Mutations in a minibinder against a Campylobacterales transglutaminase-like protein

A tyrosine, set on a helix with a leucine and a histidine, was the landmark of the site on this target, a transglutaminase-like domain-containing protein from Campylobacterales (possibly just one domain of it). All structures and outcomes below were computed, and none was tested at the bench.

Target sequence: MNQVRMDDYTKRLSFHLSKGCKKNELCEVQSFLDLVTNIPYKINESIARSSKHVIKQNYGDCDDKSNLLISLLKAKNYEAYFVLVPKHIFVIVHLKNKLKNKKALYVNKKAFYILESTATNSKIGFRFKYNFDEIEAIIDPFKNKKLLIKSLEYK

Starting binder, 69 residues: SDELRSLAEAALRFLQNAVRSGASDSELEEMLEILLEFIDRASKDEGEDSIEKAKRFLRSMFEAILRAN

Folding the sequences together gives this model.
């Protein structure tokens, strides 16, 4: 079985990080991103192991920060995916409320905001800096499936 | 070690937000324990002195927050 499984520690961490946000999705997602970007270099294997293992087996390596980030998001039932581009992987997340002053990557007409865990002072809605043909895959590691891409738009 | 200090300061902000949101003392203690464990897990390749310094900082600031409230 190549599916990623969420461990109890990551679920508890996600719950506690989001607790002060009073269900505000911008607050919750930014909190997860803030924690992940402050990790000194790499989190150890035990926090991000399931996501990293599945990605490595099926799609190549990704960094431990992106693995932890997508796990925190999935623990709070956010719709989130990895996007693979040449030599890089990043996370996209769907928000119910549109962010003002931020562009979204529309995948099959659904809006996703970019989360870049390796950037200093990273904010939700990091800019998309690739051509659409550079997107190699969009992946849900918890279901071990590529998303079928029917349309892409960045607006 | 400056990176671990930054991580501990980020953890402290989550505790401060929980206080502002009315979390009980037992909820804050539980949150502290999960955040201390996070520092251990995220910093395994760091020196033990640096890890313990970051955890002591977080504990000390948490105690100060409880006394102020």
């Amino acid at each position: 079985m190549n599916q990623v499984r969420m461990d109890d520690y990551t679920k508890r961490l996600s719950f506690h990080l989001s607790k002060g946000c009073k269900k505000n999705e911008l607050c919750e997602v930014q909190s997860f991103l803030d924690l992940v970007t402050n990790i000194p270099y790499k989190i150890n294997e035990s926090i991000a192991r399931s996501s990293k293992h599945v990605i490595k087996q099926n799609y190549g390596d990704c960094d431990d920060k992106s693995n932890l980030l997508i796990s925190l998001l999935k623990a709070k039932n956010y719709e989130a995916y990895f996007v693979l581009v040449p030599k890089h992987i990043f996370v996209i997340v769907h928000l119910k409320n549109k962010l003002k002053n931020k562009k979204a990557l529309y995948v099959n007409k659904k809006a996703f905001y970019i989360l870049e865990s390796t950037a200093t002072n990273s904010k939700i809605g990091f800019r998309f800096k690739y051509n659409f043909d550079e997107i190699e895959a969009i992946i849900d590691p918890f279901k071990n499936k590529k998303l079928l891409i029917k349309s892409l738009e960045y607006k | 070690s400056d990176e671990l200090r930054s991580l501990a300061e980020a953890a402290l902000r989550f505790l401060q937000n929980a206080v502002r949101s009315g979390a009980s003392d037992s909820e804050l203690e539980e949150m502290l324990e999960i955040l201390l464990e996070f520092i251990d897990r995220a910093s395994k390749d760091e020196g033990e002195d640096s890890i313990e310094k970051a955890k002591r900082f977080l504990r000390s600031m948490f105690e100060a927050i409880l006394r102020a409230n």

That tyrosine was the target's Y9. The binder's second helix lay against it and reached the target's R12, L13, H16, K19, L35, I39 and L68, while the first helix met the target's L17, S31, L35, N38 and P40. Each mutant was made from the running best and replaced it only if it ranked higher.

Mutant 1. A42L ranked lower than the starting design. The binder's A42, on the second helix, had rested against the target's I39. Leucine offered more hydrocarbon to a hydrophobic neighbor, yet the complex could no longer be placed with confidence. Its branched shape may have fitted poorly, though the contacts did not show why.

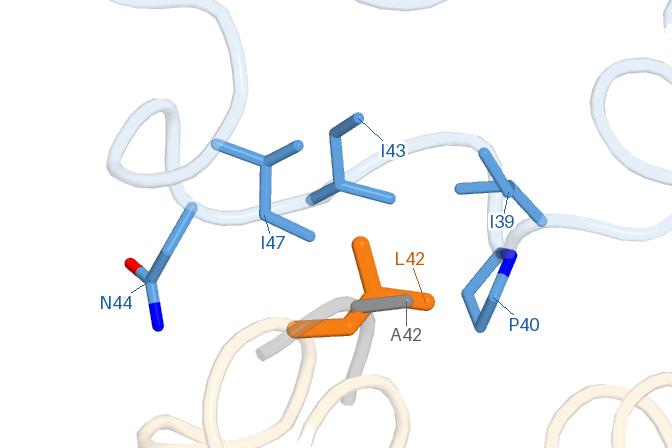
A42L near the target's I39, P40 and I43, with the old side chain gray, the new one orange and target residues blue, as in all the close-ups. Each close-up shows one of several predicted models, with close polar atoms joined by dashes; the text follows the consensus of the predictions, so the two can differ.

Mutant 2. L7M/R41A was far less likely to bind, by the model. The binder's L7, on the first helix, had leaned on the target's N38, and its R41, on the second, had lain against the target's Y9. Methionine is more flexible than leucine, and alanine has little to lay across a ring. No reliable pose emerged, and either mutation could have been responsible.

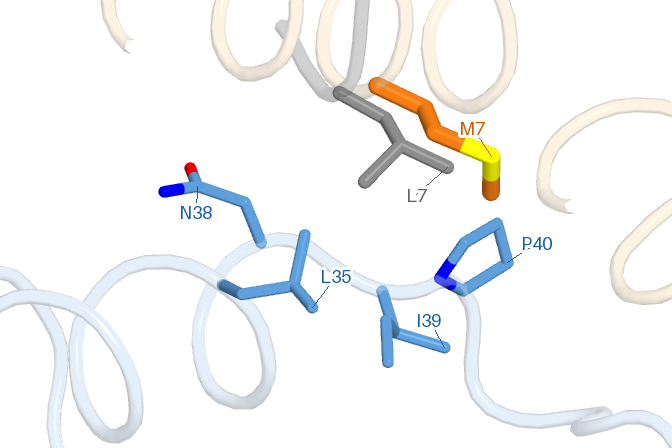
L7M beside the target's L35, N38, I39 and P40.

Mutant 3. F14Y/M31Y was expected to be a much weaker binder. On the first helix, F14 had nestled among the target's L17, S31 and L35, while M31 on the second had touched the target's H16. A hydroxyl near leucines could be costly to bury, and a rigid ring might not follow methionine's path. With the pose uncertain, the two possibilities could not be separated.

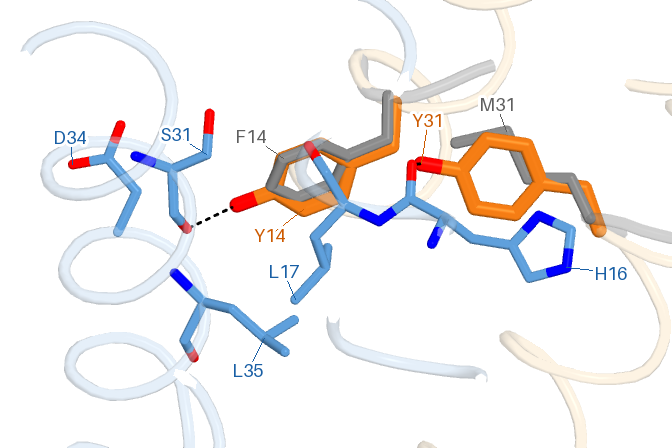
F14Y/M31Y with the target's H16, L17, S31 and L35.

Mutant 4. L7Y ranked far below the running best. Leucine's contact with the target's N38 gave way to an arrangement the model could not settle. The longer, flat tyrosine was probably hard to accommodate where a compact aliphatic side chain had sat.

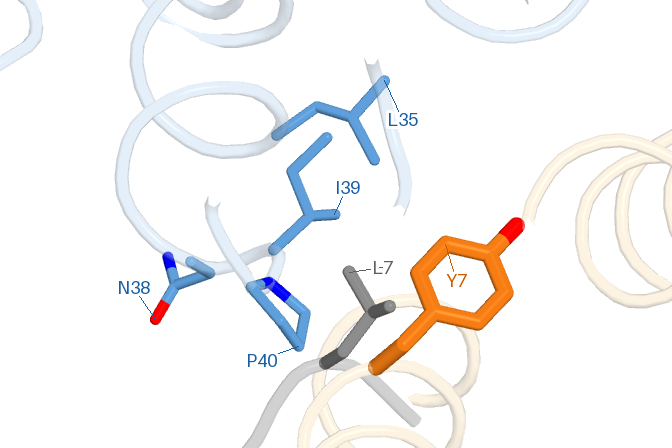
L7Y next to the target's N38, L35 and I39.

Mutant 5. L7S was predicted to bind more weakly, although the drop was smaller than with tyrosine. Serine is short and polar, with little of the surface that leucine had presented to the target's N38, and the docking was again uncertain. With both a larger and a smaller residue ranking lower, leucine's size and nonpolar character seemed to suit the position.

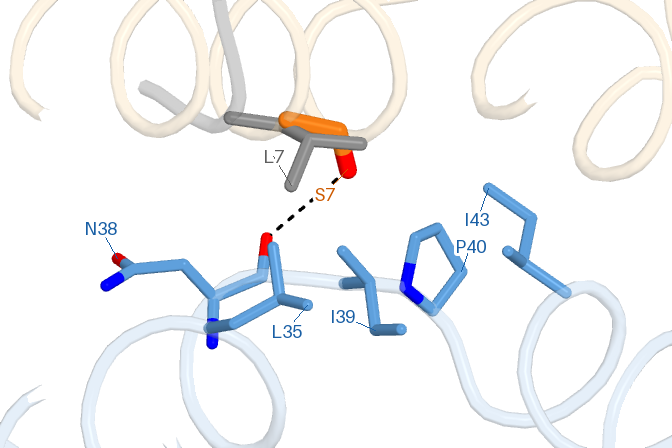
L7S with the target's L35, N38, I39 and P40.

Mutant 6. E27L/A42G fell a long way in the ranking. The binder's E27, on the second helix, had formed a salt bridge with the target's K19, which leucine cannot do. Glycine removed the methyl group that had met the target's I39, and it also tends to loosen helices. Either loss might explain why no dependable complex was predicted.

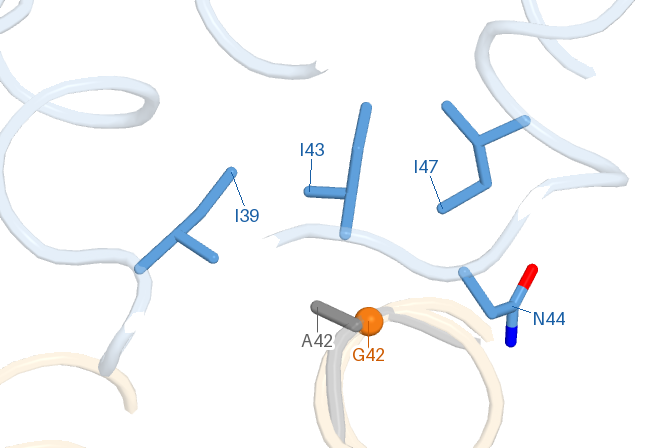
A42G near the target's I39 and I43, with the mutant laid onto the earlier design's pose.

Mutant 7. S21D/E37Q was, by the model, much less likely to bind. S21, on the binder's first helix, had only grazed the target's G20, while E37 on the second had lain against the target's Y9. The pair added a negative charge at one spot and removed one at another with little change in bulk. The old contacts did not explain why the pose became unreliable.

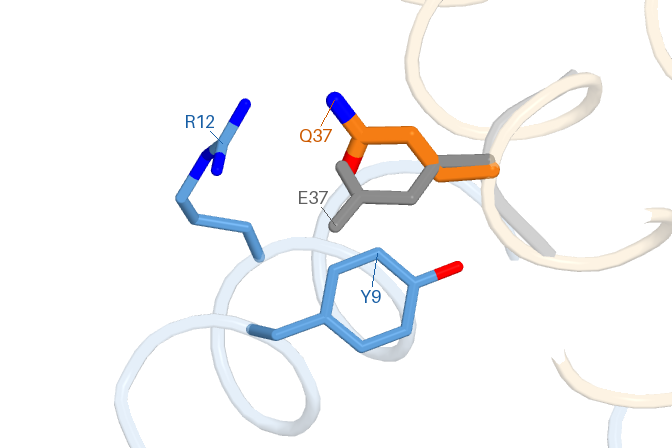
E37Q beside the target's Y9 and R12, with the mutant superimposed on the earlier design's pose.

Mutant 8. F38V ranked much lower. From the second helix, the binder's F38 had reached the target's L13, L35, I39 and L68 and shared a backbone hydrogen bond with the target's Y9. Valine is hydrophobic too, but it was probably too short to span that patch, and it is less comfortable in a helix. The model found no convincing placement.

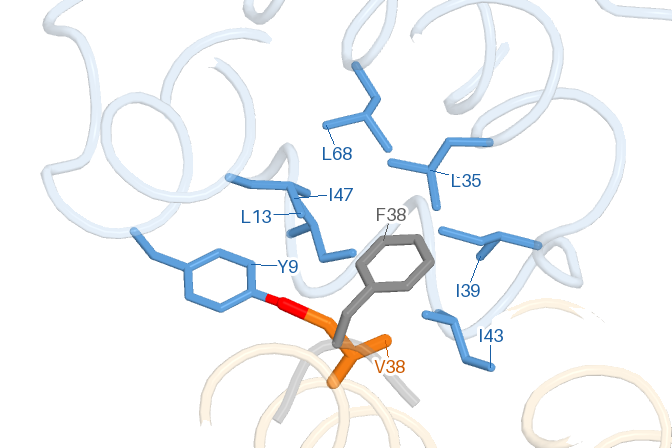
F38V among the target's Y9, L13, L35, I39 and L68.

Mutant 9. R41S was expected to bind far more weakly. Arginine's long chain and flat charged tip suit an aromatic neighbor such as the target's Y9, and serine offers neither. The pose became uncertain, as it had with R41A in mutant 2, but this time the change at position 41 was enough by itself.

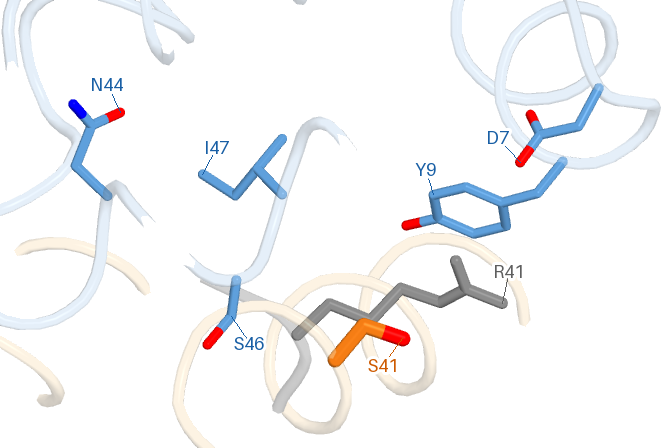
R41S with the target's D7 and Y9.

Mutant 10. E37P dropped far down the ranking. It removed the glutamate that had flanked the target's Y9 and put proline, which lacks a backbone NH, inside the second helix. A distorted helix would plausibly account for the unresolved pose, so this said little about the need for glutamate itself.

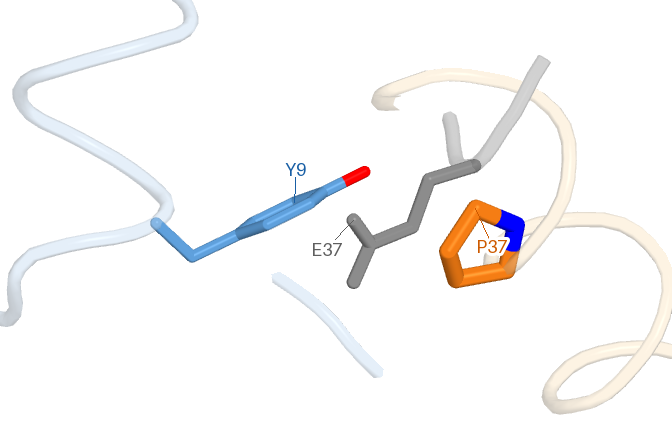
E37P next to the target's Y9.

Mutant 11. I34W made binding much less likely, by the model. The binder's I34, on the second helix, had fitted among the target's Y9, R12, L13 and H16, with a backbone hydrogen bond to Y9. Tryptophan was probably too bulky for so enclosed a spot, and no trustworthy complex was obtained.

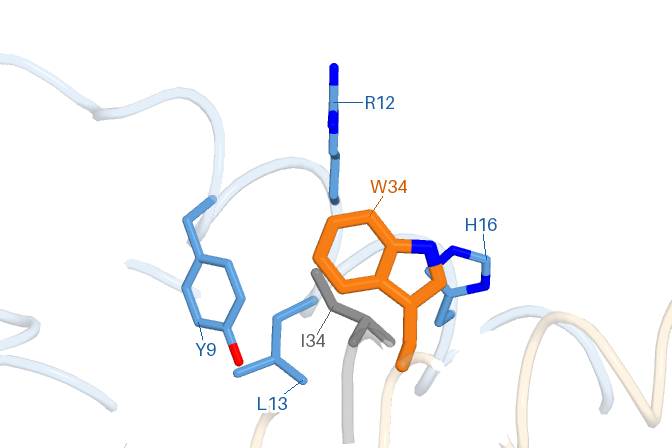
I34W among the target's Y9, R12, L13 and H16.

Mutant 12. A42Y ranked higher and became the running best. Tyrosine kept alanine's contact with the target's I39 and extended to the target's L68, while the binder's L7 gained a contact with that same I39. Since leucine had ranked lower here, added bulk alone was not the explanation. The reach and flat face of the ring seemed to matter.

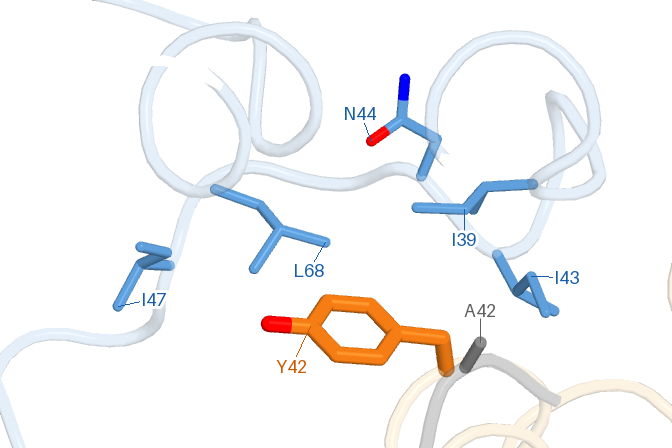
A42Y with the target's I39, I43 and L68.

Mutant 13. I34R/R41E, made on the A42Y background, was predicted to be a far weaker binder. In the running best, R41 lay against the target's Y9 and also formed a salt bridge with the target's D7, which glutamate would be expected to repel. Arginine at 34 brought a positive charge to the spot bounded by the target's Y9, R12, L13 and H16. The pose was unreliable, and both mutations were plausible causes.

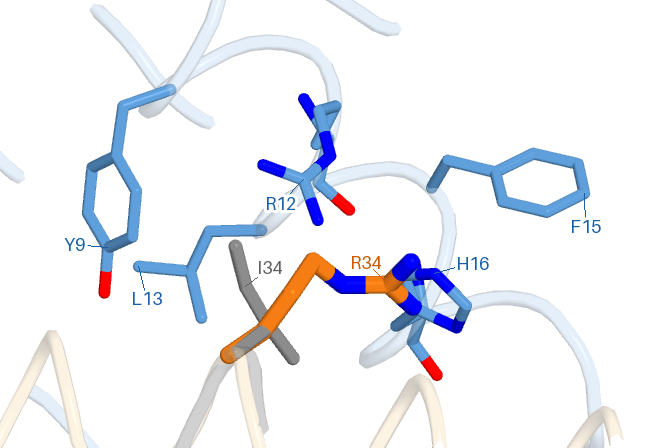
I34R near the target's Y9, R12, L13 and H16, with the mutant laid onto the earlier design's pose.

Mutant 14. E46F was more likely to bind, by the model, and was carried forward with A42Y. In the loop after the second helix, E46 had only brushed the target's P40 and K42. Phenylalanine settled against both, although the binder's E3 lost its contact with that proline. An aromatic face pairs well with a proline ring and the hydrocarbon stem of lysine, which probably explained the gain.

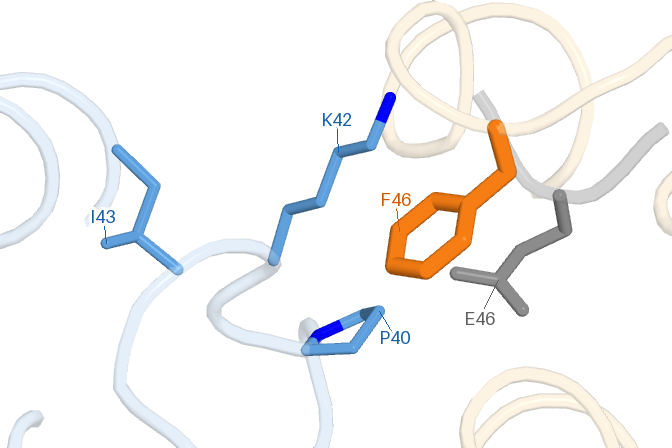
E46F beside the target's P40, K42 and I43.

Mutant 15. F38Q ranked far lower than the running best. Here phenylalanine had covered the target's L13, L35 and I39 and retained the backbone hydrogen bond with the target's Y9. Glutamine offered a polar amide to this greasy surface, and the model could not dock the mutant with confidence. Together with F38V, this suggested that the position needed both size and hydrophobicity.

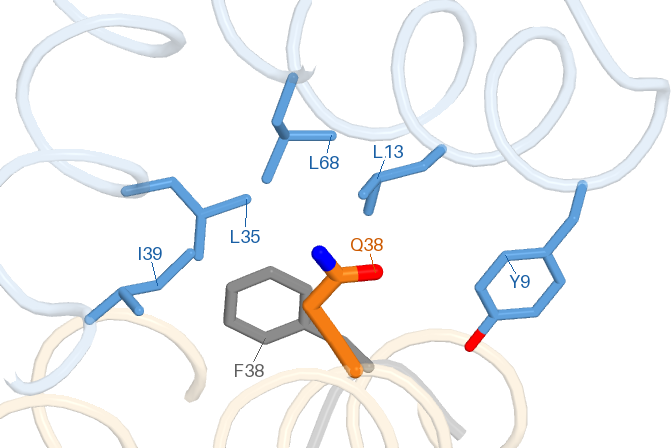
F38Q with the target's Y9, L13, L35 and I39.

Mutant 16. R41Q/F46Y was expected to bind much more weakly. Glutamine still touched the target's Y9, and tyrosine still lay against the target's P40 and K42, but the salt bridge to the target's D7 was gone. That loss was the likelier cause, consistent with the other replacements of R41, although a cost from the added hydroxyl could not be excluded.

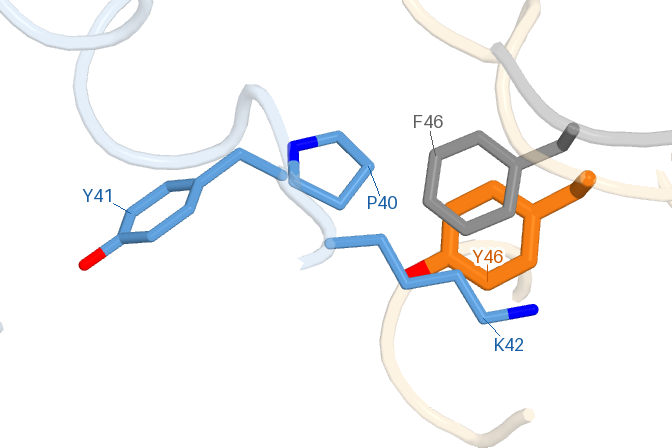
F46Y next to the target's P40, Y41 and K42.

Mutant 17. S6R/N17K moved up the ranking, and both of these first-helix mutations joined the running best. Position 6 gave up serine's hydrogen bond to the target's N38, which arginine only skimmed. N17 had made no lasting contact, whereas the longer lysine formed a hydrogen bond with the target's S31. The binder's E3 also regained the target's P40. The new bond may have helped, but neither mutation was tried alone.

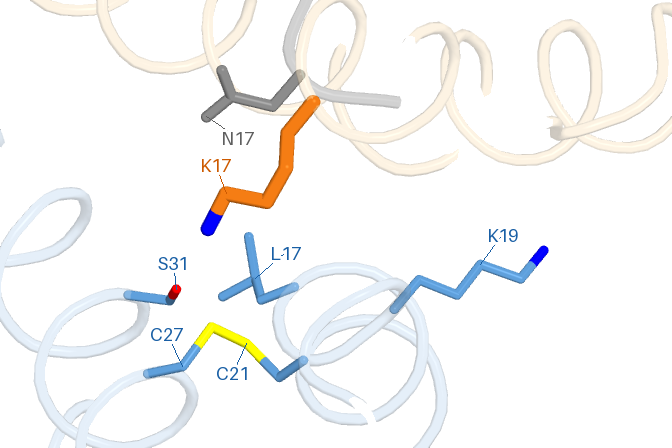
N17K near the target's S31, L17 and C27.

Mutant 18. Y42T was less likely to bind, by the model, so tyrosine stayed. Threonine kept the contact with the target's I39 but not with L68, and the binder's L7 lost its hold on I39 as well. A new backbone hydrogen bond between the binder's D45 and the target's K42 evidently did not compensate. This reversed the contacts gained with A42Y and supported the case for the ring's reach.

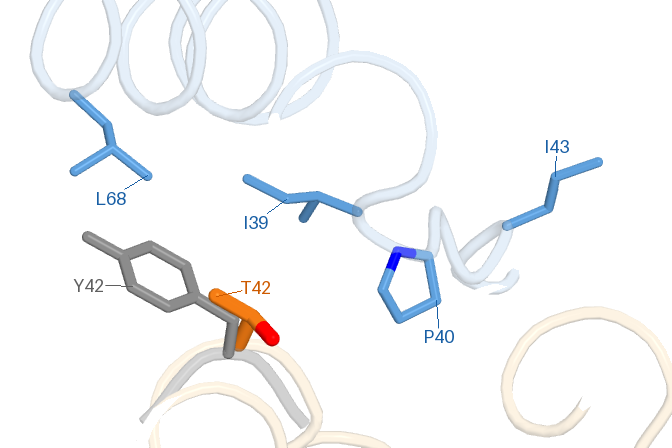
Y42T with the target's I39, P40, I43 and L68.

The best design overall was mutant 17, carrying S6R/N17K/A42Y/E46F. It ranked far above the start, and its interface was predicted with confidence.

Final binder: SDELRRLAEAALRFLQKAVRSGASDSELEEMLEILLEFIDRYSKDFGEDSIEKAKRFLRSMFEAILRAN

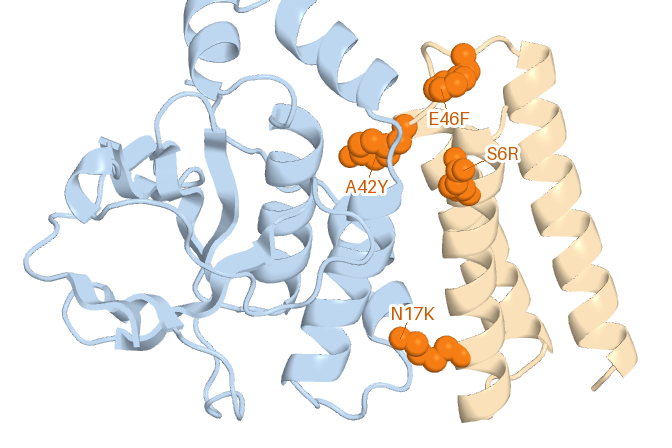
The whole final complex, with the target pale blue, the binder pale orange and the side chains that differ from the start as orange spheres.

The predictions favored a binder that gathered I34, E37, F38 and R41 around the target's Y9. Position 34 was best as a compact hydrophobic residue, 38 as a large nonpolar ring over the target's L35 and I39, and 41 as an arginine able to meet both the target's Y9 and D7. Leucine suited position 7, against the target's N38 and I39. F14, M31 and E37 also belonged to the interface, but their side-chain needs were less clear, as they were changed only in pairs or to proline.

The predicted gains lay around this core: tyrosine at 42 reaching the target's I39 and L68, phenylalanine at 46 against the target's P40, and lysine at 17 bonding to the target's S31, tested only alongside R6. The predictions argued against shrinking F38 or making it polar, enlarging I34, giving up R41, putting tyrosine or serine at 7, using leucine or threonine at 42, and placing proline in the second helix.